The target is a Nocardia protein of the polyketide cyclase/dehydrase and lipid transport family, or possibly one domain of it. The site is a patch of strands and loops rich in charged side chains, and the binder is an antibody Fv. Every structure and binding outcome here is computed; none is measured.

Target sequence: MRVRAFKRVALPIDVVWAALADHEGMSDWSPGVTVTLERDGDLERNGVGAVRCVRGPGIVLREEVTGYERDRWLAYRLVSGLPLRGYRGEVFLSRCDEETAITWTLMCENRSALVRFGLGLYANIFINALVRTARRGTLVRK

Starting heavy and light variable domains: VH: EVQLVESGGGLVQPGGSLRLSCAASGFTVNRYAMVWVRQAPGKGLEWVAFIISEEDDTYYADTMKGRFTISRDNSKNTLYLQMNSLRAEDTAVYYCTRLFDDDYGKGVWGQGTLVTVSS VL: DIQMTQSPSSLSASVGDRVTITCSASSSRRYAYWYQQKPGKSPKPWIYRTDTLESGVPSRFSGSGSGTDFTLTISSLQPEDFATYYCQHHRPGSLTFGQGTKVEIK

Co-folded model of the target and the binder:
Amino acid sequence: MRVRAFKRVALPIDVVWAALADHEGMSDWSPGVTVTLERDGDLERNGVGAVRCVRGPGIVLREEVTGYERDRWLAYRLVSGLPLRGYRGEVFLSRCDEETAITWTLMCENRSALVRFGLGLYANIFINALVRTARRGTLVRK
Amino acid sequence: EVQLVESGGGLVQPGGSLRLSCAASGFTVNRYAMVWVRQAPGKGLEWVAFIISEEDDTYYADTMKGRFTISRDNSKNTLYLQMNSLRAEDTAVYYCTRLFDDDYGKGVWGQGTLVTVSS
Amino acid sequence: DIQMTQSPSSLSASVGDRVTITCSASSSRRYAYWYQQKPGKSPKPWIYRTDTLESGVPSRFSGSGSGTDFTLTISSLQPEDFATYYCQHHRPGSLTFGQGTKVEIK
Repeated sequence: MRVRAFKRVALPIDVVWAALADHEGMSDWSPGVTVTLERDGDLERNGVGAVRCVRGPGIVLREEVTGYERDRWLAYRLVSGLPLRGYRGEVFLSRCDEETAITWTLMCENRSALVRFGLGLYANIFINALVRTARRGTLVRK
Repeated sequence: EVQLVESGGGLVQPGGSLRLSCAASGFTVNRYAMVWVRQAPGKGLEWVAFIISEEDDTYYADTMKGRFTISRDNSKNTLYLQMNSLRAEDTAVYYCTRLFDDDYGKGVWGQGTLVTVSS
Repeated sequence: DIQMTQSPSSLSASVGDRVTITCSASSSRRYAYWYQQKPGKSPKPWIYRTDTLESGVPSRFSGSGSGTDFTLTISSLQPEDFATYYCQHHRPGSLTFGQGTKVEIK
């Protein structure tokens, strides 16, 4: 199955990317959630092969970065922490006039309506948290 | 099509300087890790320097000891290697390459440019 | 920095032979990458992430390994396979090539 969240924001694409690609900076996206890198990427620390550990109330997730293109695309897959088969996420950024279009897609092989609803909820939570964090980044942008 | 073309090689005296260029087409250089690799005549491959997309961080092989500088100009889609204080052991064919580091596309190597350091 | 040692440095083989090239790292590596180079040509990417063939690489090639030891195998050597093969690894801040293995006709 596949669920998608979409948002257009009046922010430069490189500012949105900086927030998206900073895995450990995701700890500032939500109270009570911490994110650490358990493994650096194969060449770029936050790039392909990186494994991030997301710790929240009653949950520990491990996700591996599988795609990493500056200002365009981040992809990742679940390593452990949820009973989902083939769970993966993709975030695409594109320039739309003076805005950035963000598409966050979550996918898995499960077919449960409850799973679909939960993924839809999480996709919207994640995209809103990204935008909020990216806006704070604008205040320090040179 | 994806291409890398090196230029700027030639004959230079020891202690001299040279700047190599690598013009890219078919992709945007600042989106990928880019590498300079050299090969001395009859010898193996040796990495020289690489630049990654994360904040344009740069890394150098220990043997280069601050003599070489990798950079890129995104407006020209071009990678550079500034070589200073050249020595005879720097004589080699210099290749630029896009690393094999994700599922996006296959690795790409240029044809190389020869640098000869001789009196 | 990490040392990578290929074995053998060179070998002579006949068409049809099974050829195995090994690459040993001084510390554990997640993946190895392999390149083929013919005289006067640029290296060509050959095998990535230890065991995945690049597009256009014949199925007689295979890669395997983990930890410190990686191999490239040619199941039945063909005339076009006579070349030098390099292994390579990388991590943040570091990139290393093996010294190469020259495969020659017997």

Numbering runs sequentially along each chain. In the starting model, heavy Ala33, Phe50, Ile52 and Leu99 join light His90 and Pro92 around target Leu43. Heavy Ser53 and Glu54 hydrogen-bond to the target loop from Glu44 to Asn46, and heavy Asp56 pairs with target Arg70. Each variant is compared with the parent sequence, meaning the best design so far.

The first mutation, arginine in place of light Pro92, is likely detrimental to binding. Proline rests against target Leu43, whereas the arginine variant has no reliable modelled pose, leaving the cause uncertain. The parent sequence stays.

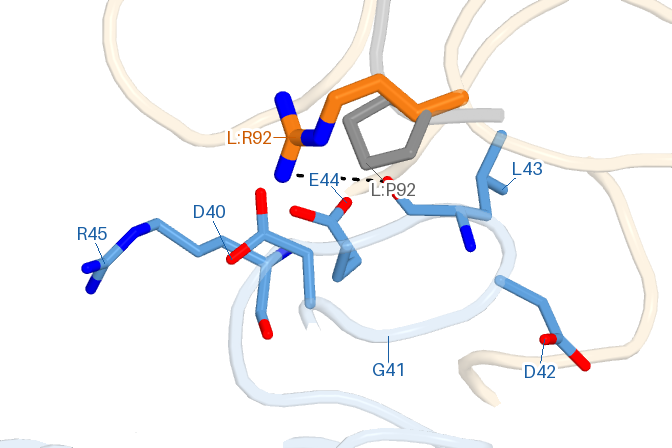
Arginine in place of light Pro92 near target Asp40 to Arg45, with the old side chain gray, the new one orange and target residues blue. The close-ups each come from a single predicted structure, whose polar contacts are dashed; the discussion ignores those that don't recur across predictions.

With phenylalanine in place of heavy Leu99, the predicted interaction is greatly weakened. This CDR-H3 leucine also lies against target Leu43. The variant cannot be placed with confidence, but a rigid ring may be too bulky for a space that suits leucine.

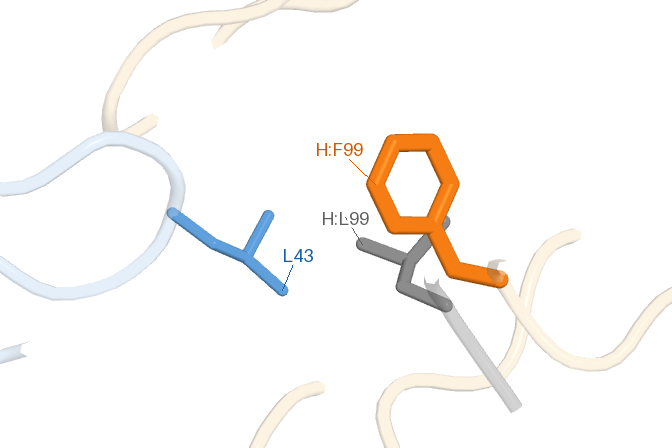
Phenylalanine in place of heavy Leu99, beside target Leu43.

The next variant has aspartate in place of heavy Arg31, isoleucine in place of heavy Asp101, arginine in place of heavy Tyr104 and valine in place of light Arg91. Per the model, the set probably lowers affinity. In the parent sequence, Arg31 lies against target Arg72 and Tyr104 against target Glu69, while the other two only graze the target. No dependable pose emerges, and no single mutation can be blamed.

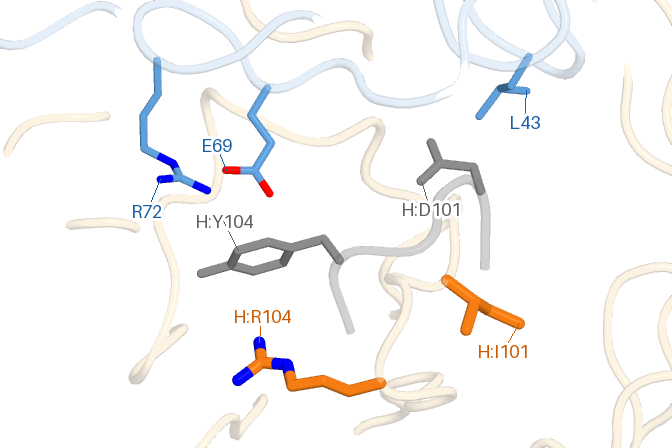
Arginine in place of heavy Tyr104 and isoleucine in place of heavy Asp101, overlaid on the earlier pose near target Leu43, Glu69 and Arg72.

Now take glycine in place of heavy Ile52, asparagine in place of heavy Asp101, serine in place of heavy Asp102 and arginine in place of light Pro92. This variant is predicted to be a far better binder, and it becomes the parent sequence. Glycine gives up isoleucine's packing on target Leu43 and Glu44, and light Arg92 finds no lasting partner. Asn101 and Ser102 touch the target only lightly, but their arrival removes negative charge from CDR-H3, including a carboxylate close to target Glu69. Light Arg49 gains a salt bridge to target Glu64 as light Arg30 loses one. Reduced repulsion is a plausible explanation, though the credit belongs to the set, which includes a mutation that was unfavorable alone.

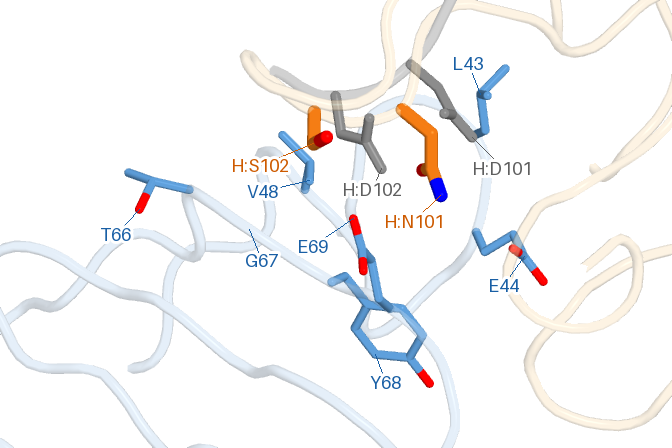
Asparagine in place of heavy Asp101 and serine in place of heavy Asp102, near target Leu43, Val48 and Thr66 to Glu69.

Another variant carries serine in place of heavy Tyr32, tyrosine in place of heavy Ser102, glutamine in place of heavy Tyr104 and serine in place of light Tyr33. Against the target, it performs far worse in the prediction. Of the residues replaced, only heavy Tyr32 is firmly engaged, hydrogen-bonding to and packing against target Glu69. Losing that contact may matter, but the variant's placement is too uncertain to tell.

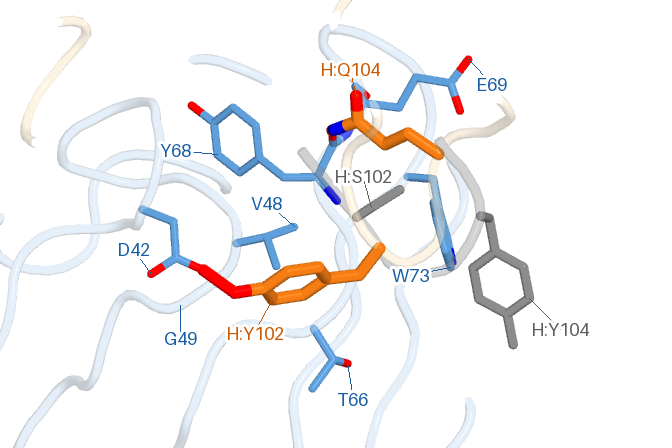
Tyrosine in place of heavy Ser102 and glutamine in place of heavy Tyr104, with target Val48, Thr66, Tyr68, Glu69 and Trp73.

Isoleucine in place of heavy Tyr32, on its own, is likely unfavorable for binding. Isoleucine cannot hydrogen-bond to target Glu69 and leans on target Arg70 instead. The pose shifts: heavy Asp57 and Tyr59 find target backbone partners, but heavy Arg31 leaves target Arg72 and heavy Ser53 loses its bond to target Arg70. Tyrosine may help hold the Fv in register.

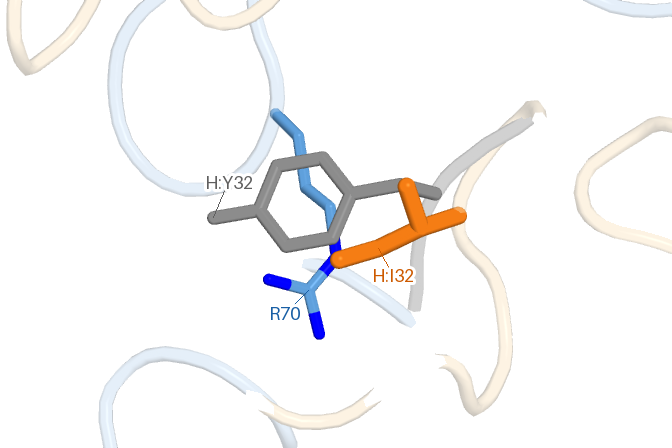
Isoleucine in place of heavy Tyr32 near target Arg70, with the old binder superposed on the new pose.

With isoleucine in place of heavy Glu54, the modelled interaction is weakened. Isoleucine keeps the main-chain bond to target Glu44 and packs on target Glu44, Asn46 and Tyr68. It cannot reproduce glutamate's hydrogen bonds to the backbone of target Arg45 and Asn46 or to the Asn46 side chain. These bonds seem to outweigh the cost of a negative charge near target Glu44.

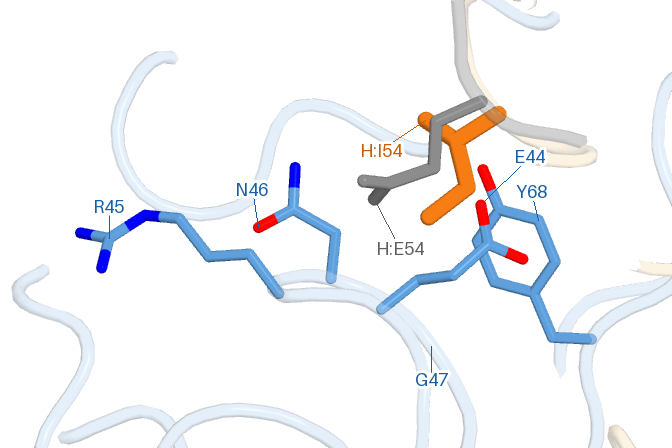
Isoleucine in place of heavy Glu54, beside target Glu44 to Gly47 and Tyr68.

Next, on the heavy chain, come tyrosine in place of Arg31, phenylalanine in place of Tyr32, and aspartate in place of both Asn101 and Ser102. The model suggests a steep drop in affinity. Tyr31 still contacts target Arg70 but lacks arginine's hydrogen bond to its backbone, and Phe32 loses target Glu69. The aspartates return negative charge to CDR-H3 while making little contact, and heavy Glu54 loses its bonds to the backbone of target Arg45 and Asn46. Any of these could contribute.

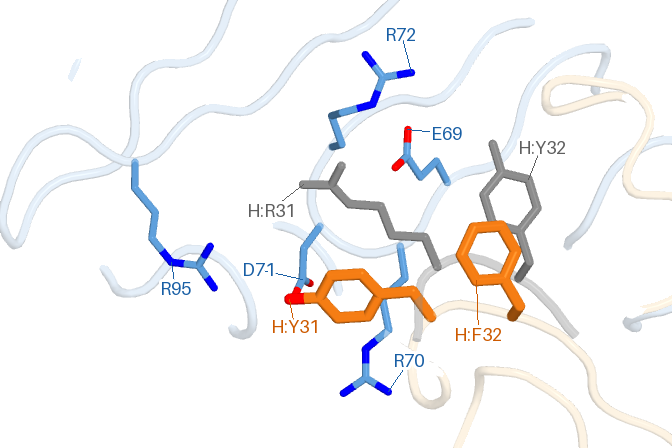
Tyrosine in place of heavy Arg31 and phenylalanine in place of heavy Tyr32, near target Glu69 to Arg72.

Another heavy-chain variant has valine in place of Gly52, aspartate in place of Ser53, glycine in place of Asp57 and tyrosine in place of Phe100. It looks, computationally, like a much worse binder. Ser53 hydrogen-bonds to target Glu44 and Arg70, while Gly52 and Phe100 barely reach the target and Asp57 sits near target Glu44. An aspartate at 53 could repel that glutamate, but without a trustworthy pose this is conjecture.

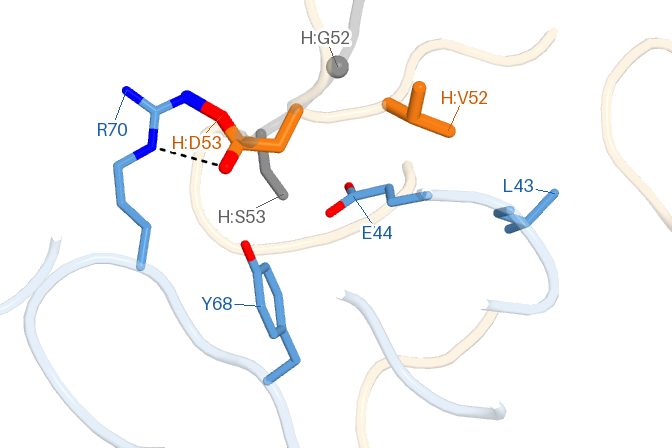
Aspartate in place of heavy Ser53 and valine in place of heavy Gly52, with target Leu43, Glu44, Tyr68 and Arg70.

Consider aspartate in place of heavy Glu54, glutamine in place of heavy Asn101, lysine in place of heavy Tyr104 and glycine in place of light Arg30. This variant is expected to perform worse than the parent sequence. Asp54 keeps the charge but loses the hydrogen bonds, perhaps because it is too short. Gly30 gives up contacts with target Arg39 and Asp40, and heavy Asp56 loses its salt bridge to target Arg70. New packing by Gln101 on target Leu43 and Lys104 on target Trp73 apparently does not compensate.

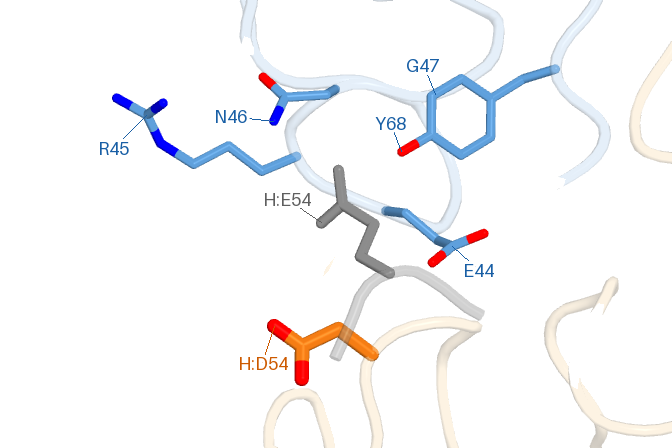
Aspartate in place of heavy Glu54, beside target Glu44 to Gly47 and Tyr68.

Aspartate in place of heavy Arg31, now alone, is likely very detrimental to binding. Charge would argue otherwise, since this CDR-H1 arginine sits near target Arg72. Yet it also packs along target Arg70 and Arg72 and hydrogen-bonds to the Arg70 backbone. The variant's pose is unresolved, but aspartate presumably lacks the reach and donor groups for this role.

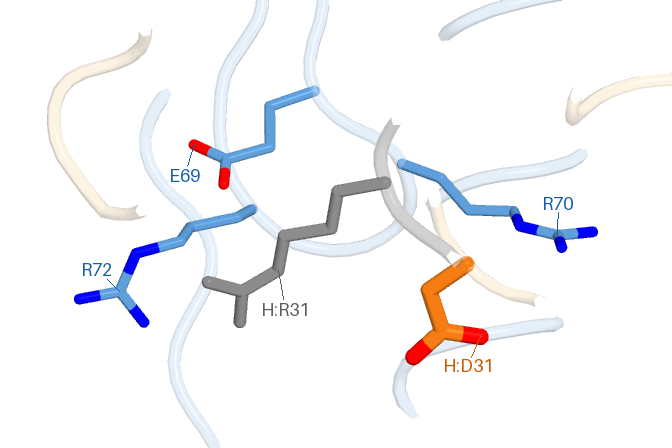
Aspartate in place of heavy Arg31, near target Glu69, Arg70 and Arg72.

With serine in place of Glu54, glycine in place of Leu99, tyrosine in place of Phe100 and proline in place of Asp103, all on the heavy chain, the computed interaction is weakened. Ser54 bonds to target Trp17 and Tyr68 instead of the Glu44 loop. Gly99 surrenders leucine's packing on target Leu43, and Tyr100 and Pro103 only brush the target. Heavy Tyr32 also loses target Glu69, and light Arg49 loses target Glu64, so the likely damage is spread out.

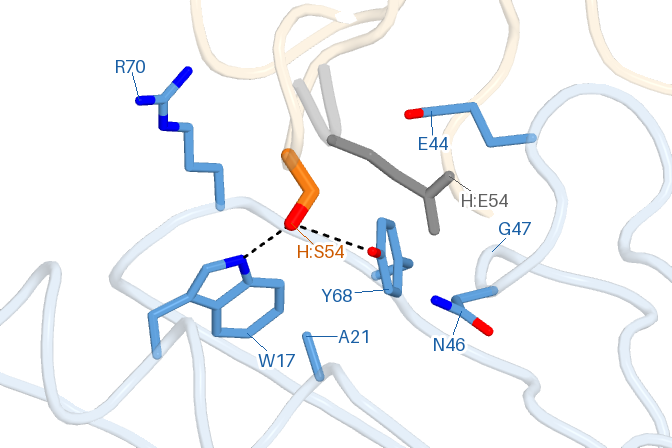
Serine in place of heavy Glu54, with target Trp17, Glu44, Asn46, Tyr68 and Arg70.

Per the model, aspartate in place of light Tyr31 probably leaves affinity about the same. A ring resting on target Asp42 gives way to a like charge beside it. The contacts do not explain this tolerance, and the parent sequence is retained.

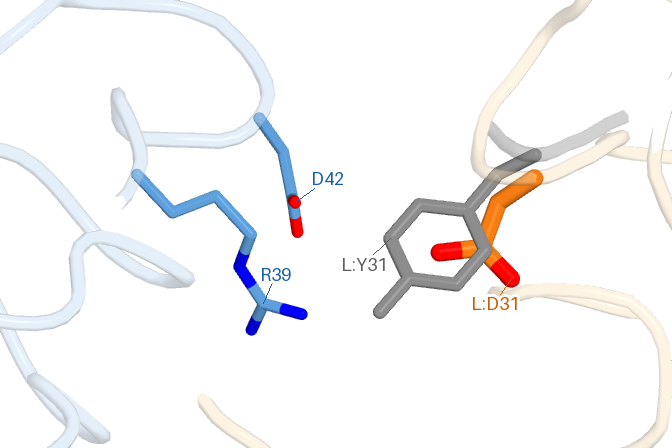
Aspartate in place of light Tyr31, near target Arg39 and Asp42.

Tyrosine in place of heavy Phe100, by itself, looks in the model like a better binder, and this variant becomes the parent sequence. Phenylalanine merely grazes target Leu43. Tyrosine packs against target Leu43 and Asp42 and hydrogen-bonds to Asp42, probably through its added hydroxyl. Its benefit was presumably masked or prevented by the accompanying mutations in earlier variants.

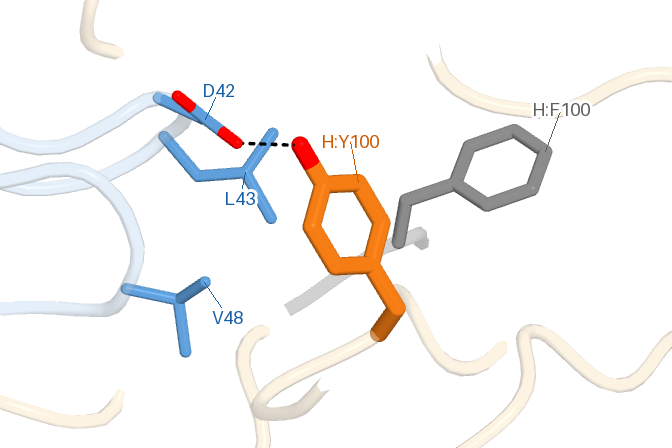
Tyrosine in place of heavy Phe100, with target Asp42, Leu43 and Val48.

With serine in place of heavy Glu54 as the only mutation, the variant is predicted to perform far worse against the target. Serine hydrogen-bonds to target Glu44 and contacts target Tyr68, but the bonds to target Arg45 and Asn46 disappear. Like isoleucine and aspartate, it seems unable to match glutamate's combination of length and hydrogen-bond acceptors.

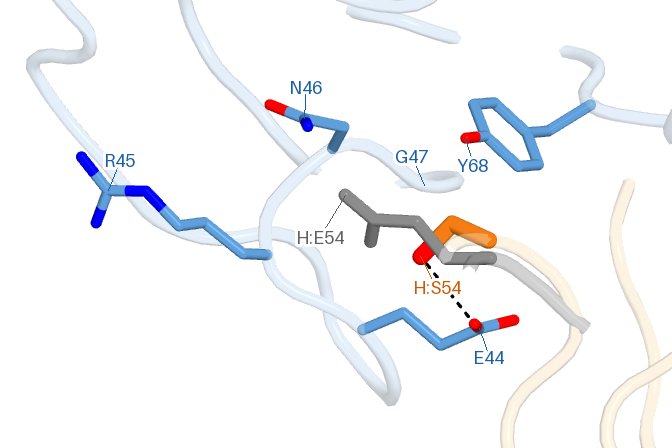
Serine in place of heavy Glu54, beside target Glu44 to Gly47 and Tyr68.

The best design overall carries heavy Gly52, Tyr100, Asn101 and Ser102 with light Arg92. It is predicted to bind far better than the starting Fv, with a confidently modelled interface.

Final sequences: VH: EVQLVESGGGLVQPGGSLRLSCAASGFTVNRYAMVWVRQAPGKGLEWVAFIGSEEDDTYYADTMKGRFTISRDNSKNTLYLQMNSLRAEDTAVYYCTRLYNSDYGKGVWGQGTLVTVSS VL: DIQMTQSPSSLSASVGDRVTITCSASSSRRYAYWYQQKPGKSPKPWIYRTDTLESGVPSRFSGSGSGTDFTLTISSLQPEDFATYYCQHHRRGSLTFGQGTKVEIK

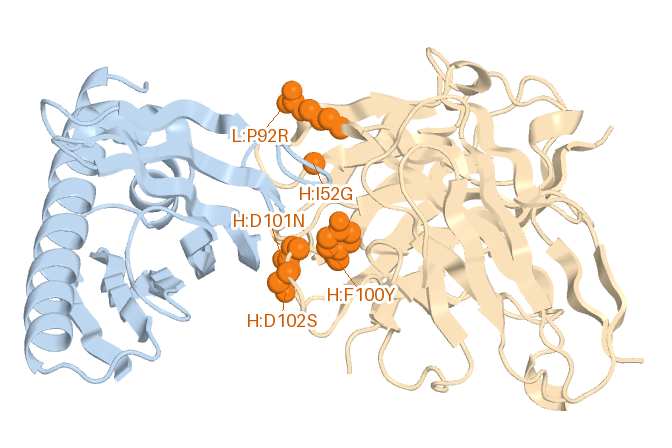
The final complex, with the target pale blue, the binder pale orange and side chains that differ from the start as orange spheres.

For this target, the predictions favor covering its Leu43 with heavy Leu99, heavy Tyr100 and light His90, with the tyrosine also bonding to target Asp42. They favor glutamate at heavy 54 for the target loop from Glu44 to Asn46, arginine at heavy 31 along target Arg70 and Arg72, and tyrosine at heavy 32. Heavy Ser53 and Asp56 add polar contacts with target Arg70, while light Arg30 and Arg49 meet the acidic patch of target Asp42 and Glu64. Neutral polar residues appear to suit heavy 101 and 102, which finally contact target Tyr68 and Trp73, although neither was tested alone. The predictions discourage a ring at heavy 99 and shorter or nonpolar residues at heavy 54. They also warn against replacing a residue merely because it sits near a like charge, when it supplies hydrogen bonds and packing as well.